User: What surface does this minibinder cover on its target, an OmpA-like domain-containing protein from Burkholderiales?

Target: MHAQTHTLLTREQQLHASGECDDDGRPLARQVFFEPDNWLVPESYDDLLAAHAAWLADRPEQRVLVSGHSYGTGSHRFFWLMGDRRAMAVRSALIKAGAGCKQVLIQSRGAARPLIELAGEEVAQYRRRVTLDYLDARIETTPPVPPEGSAAWWRSVFGSGGKARLPADRPATQAG

Starting binder: MKKNEELFEILAKAFENMDTLAEERYNFIYNPDSDYYDDEEYEKIWERMKNVLDEIEELEEILDK

Model: Its two helices cover the target helix running from R77 to K96, which mixes charged and hydrophobic side chains, and a neighboring patch around W154. All structures and outcomes here are computed, and none has been checked by experiment. Each mutant is compared with the reference, the best design so far.

User: What do D19P and L53K do to the starting binder?

Model: Predicted binding is much weaker. Binder D19 loses its salt bridge to target R155, K53 sits against target R77, F78 and L81 as the leucine did, and the pose shifts. Proline may disturb the first helix, and lysine may be unwelcome beside R77.

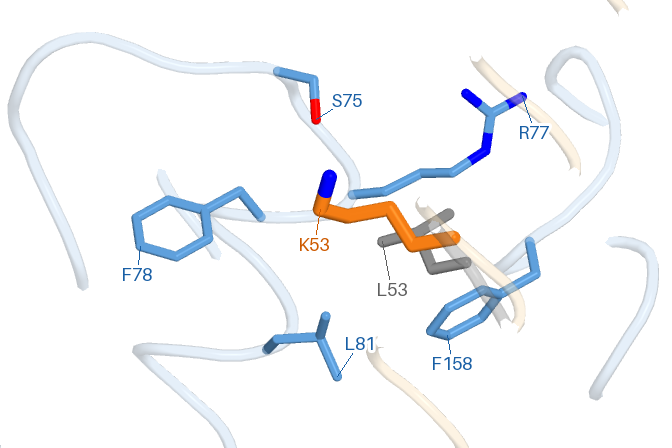
L53K by target R77, F78 and L81, with the old side chain gray, the new one orange and target residues blue. Throughout, dashed lines are the polar contacts of just the one model drawn; the text counts only contacts that most of the models share.

User: What about I56L and E57L, in the second helix?

Model: They are expected to hurt badly. Originally, binder I56 grazes target R77 and E57 hydrogen-bonds to target S75. Leucine cannot make that bond, but the mutant has no reliable placement, so its contacts are unknown.

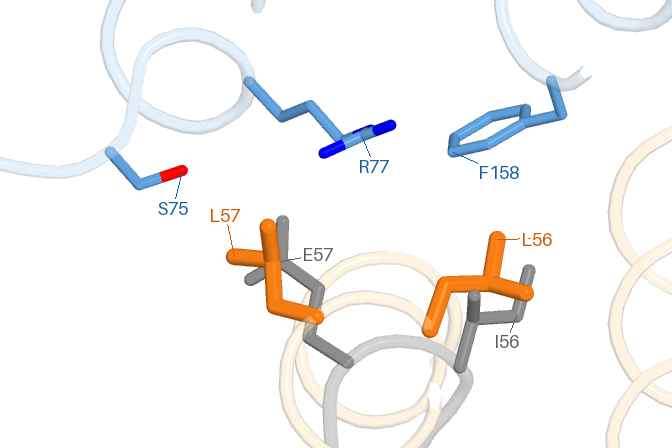
I56L and E57L near target S75, R77 and F158.

User: And Y37E with E43A?

Model: The modelled interaction gets weaker. Binder loop residue 37 no longer rests on target I95, A43 cannot keep the salt bridge to target R85, and the binder moves. Either the hydrophobic or the charged loss could be responsible.

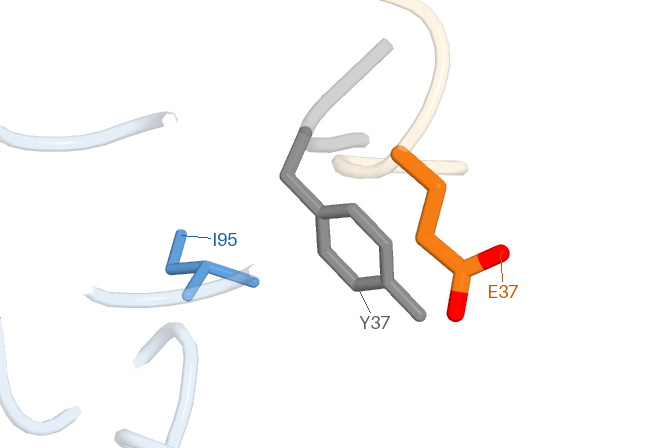
Y37E beside target I95.

User: How does E43R with I56L fare?

Model: Predicted affinity is far lower. The binder trades its salt bridge to target R85 for a like charge, which plausibly repels. L56 only brushes target R77, as isoleucine did, while binder L53 loses contact with target F78.

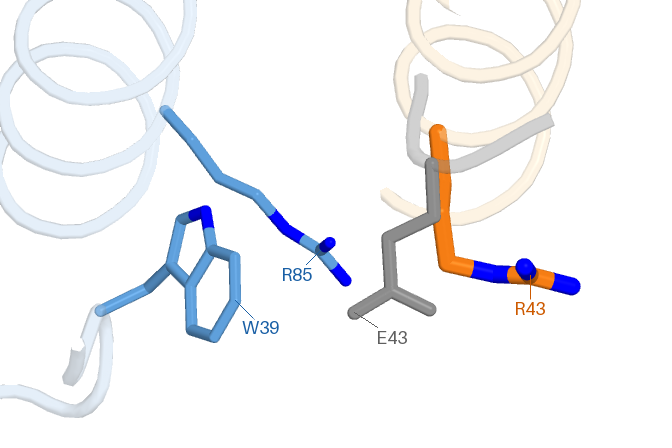
E43R near target W39 and R85.

User: What happens with L11W and R25A, in the first helix?

Model: The pair is predicted to be very harmful. In the reference, L11 touches target P167, while R25 lies against target W80 and forms a salt bridge with D84. Alanine lacks that reach and charge, and tryptophan may be too bulky, but the mutant's pose is too uncertain to tell.

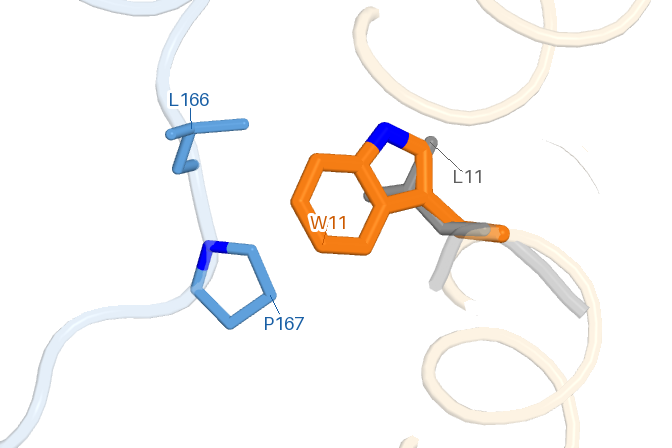
L11W, overlaid on the earlier design's pose, near target L166 and P167.

User: What about F15Q with E23D?

Model: Predicted binding is stronger, and this mutant becomes the reference. Binder position 15 exchanges packing on target F158 for a hydrogen bond to R165. Where E23 had no lasting contact, D23 sits against target A151 and hydrogen-bonds to its backbone, perhaps because the shorter acid fits there. Binder E57 also gains a salt bridge to target R77. Neither replacement can be credited alone.

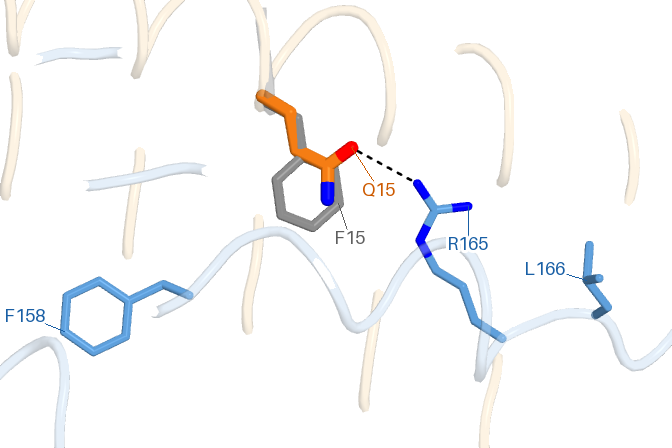
F15Q near target F158, R165 and L166.

User: And shortening two binder acids with E57D and E60D?

Model: The modelled interaction gets much weaker. Both aspartates keep their salt bridges to target R77, so their own contacts do not explain it. Binder K50 and L53 come off target F78, which may mean the helix adjusts to accommodate the shorter side chains.

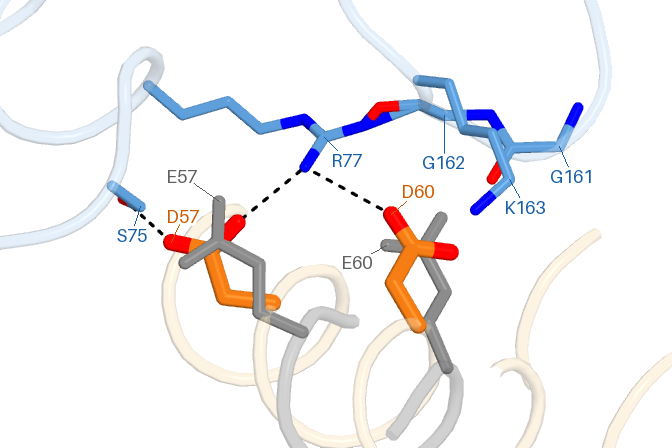
E57D and E60D near target S75 and R77.

User: What if E60D is paired with D35Q?

Model: That is expected to hurt greatly. Binder loop position 35 has no stable contact either way, but D60 loses the bridge to target R77. The pose changes, and binder D23 loses its hydrogen bond to target A151.

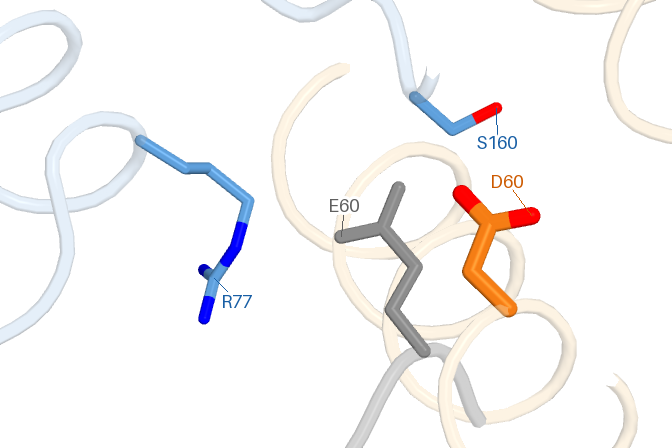
E60D near target R77 and S160.

User: How about F8E with A22L?

Model: Predicted affinity is higher, so both join F15Q and E23D in the reference. Binder A22 only skimmed the target, whereas L22 nestles against target W80, A151 and W154. E8 gives up phenylalanine's contacts with target R165 and P167. Filling the aromatic patch is a plausible cause, though the two replacements are not tested separately.

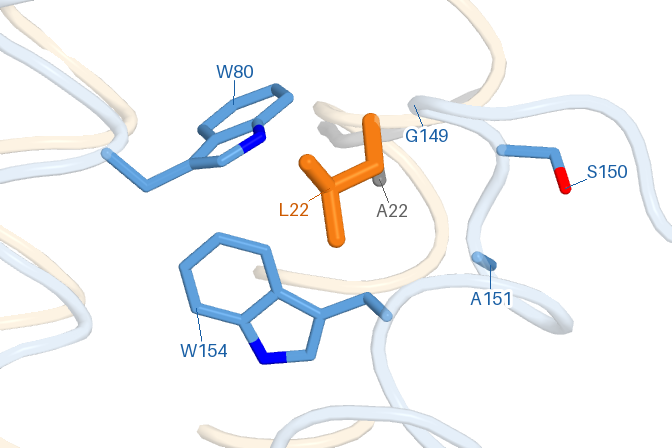
A22L among target W80, A151 and W154.

User: What do M18V and E60Y do?

Model: They weaken predicted binding. Binder V18 meets target W153 and W154, and Y60 swaps the R77 salt bridge for contacts with target F158, K163, R165 and L166. The binder shifts, parting its D19 from target R155 and its L22 from target W80. The new contacts apparently do not repay those losses.

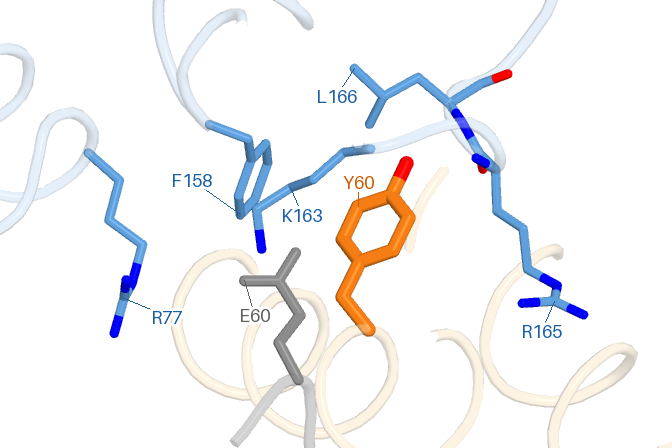
E60Y with target R77, F158, K163, R165 and L166.

User: And W46F with E57D?

Model: Predicted affinity drops steeply. Binder F46 still lies on target L81 and R85, but lacks the ring NH that tryptophan donates to the L81 backbone. D57 keeps its bridge to target R77 while losing the packing there and the hydrogen bond to target S75.

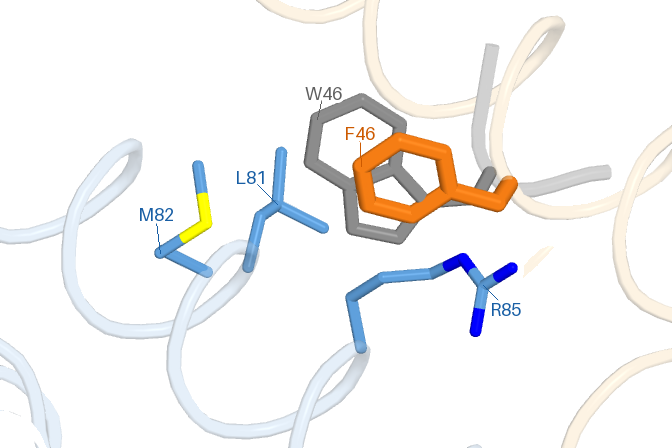
W46F beside target L81, M82 and R85.

User: What about W46F with E60D?

Model: This mutant is predicted to bind more weakly. The bond to the target L81 backbone disappears again, although F46 adds contact with target W39. D60 still pairs with target R77, but binder K50 leaves target F78.

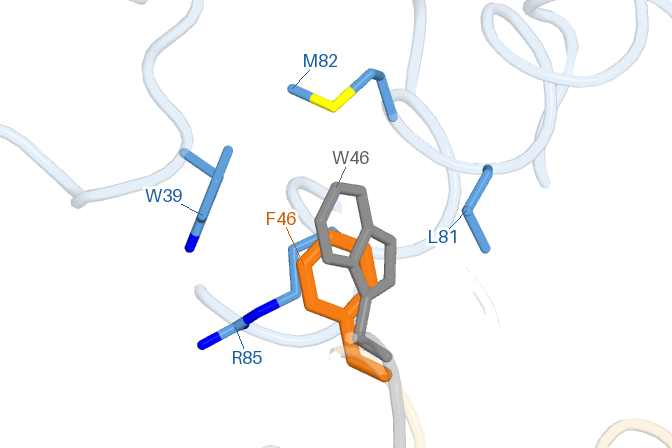
W46F near target W39, L81 and R85.

User: And W46F with D19G?

Model: The combination is expected to hurt. Glycine removes the binder's salt bridge to target R155 and its packing on A151, and may loosen the helix. F46 once more misses the backbone bond. That shared loss suggests tryptophan matters, although W46F always comes with another replacement.

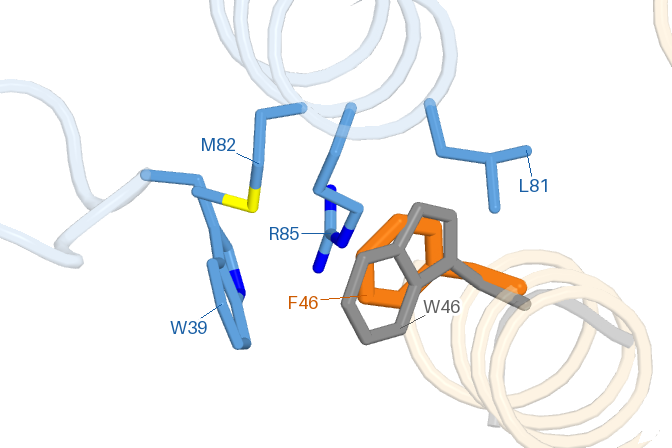
W46F with target W39, L81, M82 and R85.

User: How does D35Q with E57D fare?

Model: The modelled interaction weakens. Binder Q35 makes no lasting contact, and D57 holds the bridge to target R77 but loses its packing there and its bond to S75. As the pose moves, binder L53 leaves target F78. Aspartate may simply be too short here.

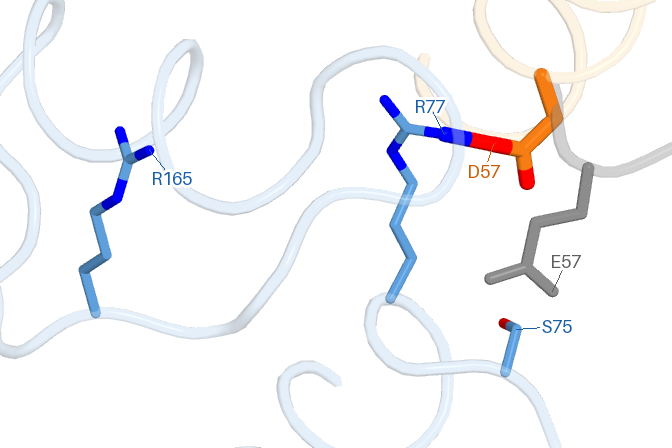
E57D near target S75, R77 and R165.

User: What happens with D23V and R25K?

Model: Predicted binding is far weaker. Binder V23 loses both the packing and the hydrogen bond at target A151. K25 preserves the salt bridge to target D84 but no longer lies against W80, and the binder shifts. Arginine's flat end may suit that ring in a way lysine cannot.

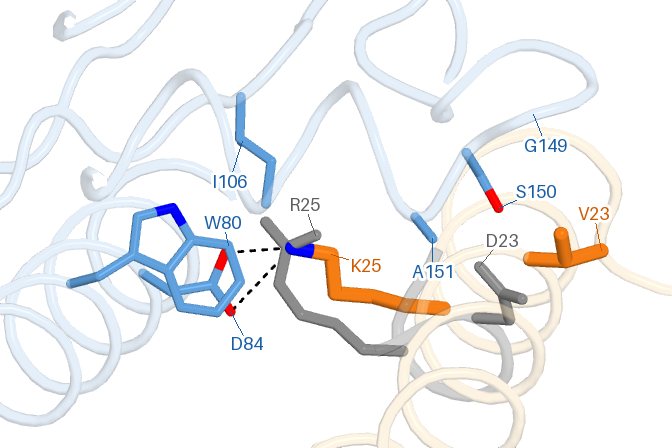
R25K and D23V near target W80, D84 and A151.

User: And E47A with E57Y?

Model: They are predicted to be harmless but bring no clear gain, so the reference stays. Binder positions 47 and 57 lose their salt bridges to target R85 and R77, respectively. However, Y57 keeps the S75 hydrogen bond and R77 packing, and adds a bond to the target F78 backbone. Reach and hydrogen bonding may count for more than charge at 57.

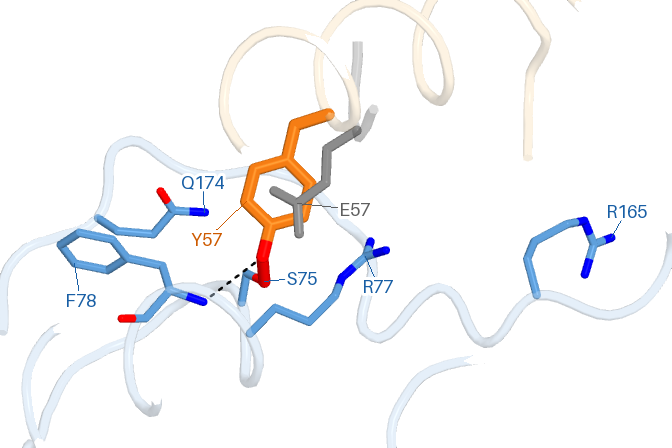
E57Y near target S75, R77 and F78.

User: What about Q15N with Y42F?

Model: Predicted affinity is essentially unchanged, and neither is kept. Binder Q15 has no stable contact in this reference, nor does N15. F42 loses the hydrogen bonds to target D84 and the R85 backbone but still rests on R85 and M88, suggesting that the ring matters more than the hydroxyl. Binder D39 also switches its salt bridge from target K96 to R85.

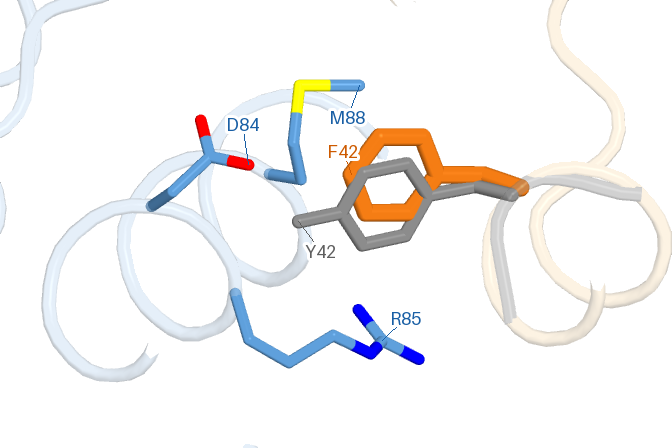
Y42F beside target D84, R85 and M88.

User: Which design comes out best overall?

Model: The one carrying F8E, F15Q, A22L and E23D. Its predicted binding is much stronger than the starting binder's, and its interface is modelled with confidence.

Final binder: MKKNEELEEILAKAQENMDTLLDERYNFIYNPDSDYYDDEEYEKIWERMKNVLDEIEELEEILDK

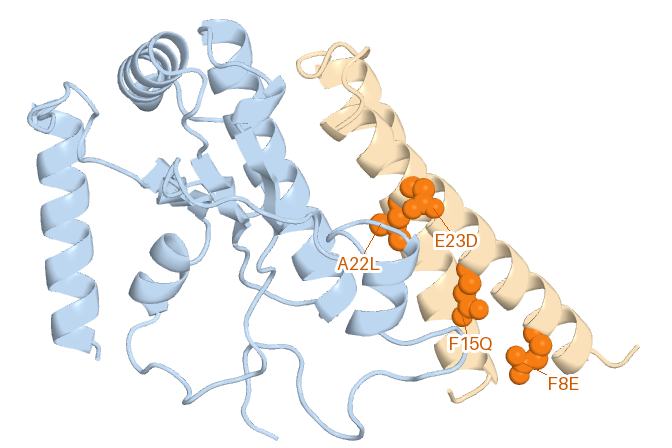
The final complex, with the target pale blue, the binder pale orange and side chains that differ from the start as orange spheres.

User: What does this target want from a binder?

Model: Since the replacements come in pairs, each position's role is an inference. On the binder's first helix, the predictions favor an acid at 19 for target R155, leucine at 22 against target W80 and W154, aspartate at 23 for the target A151 backbone, and arginine at 25 for target W80 and D84.

On the second helix, they favor an aromatic ring at 42 over target R85 and M88, tryptophan at 46 to cover and hydrogen-bond to target L81, and a hydrophobic residue at 53 against target F78. Position 57 suits a long hydrogen-bonding side chain that reaches target S75, and 60 suits glutamate paired with target R77.

They disfavor proline or glycine at 19, aspartate at 57 or 60, and positive charges at 43 or 53, which face the target's arginines.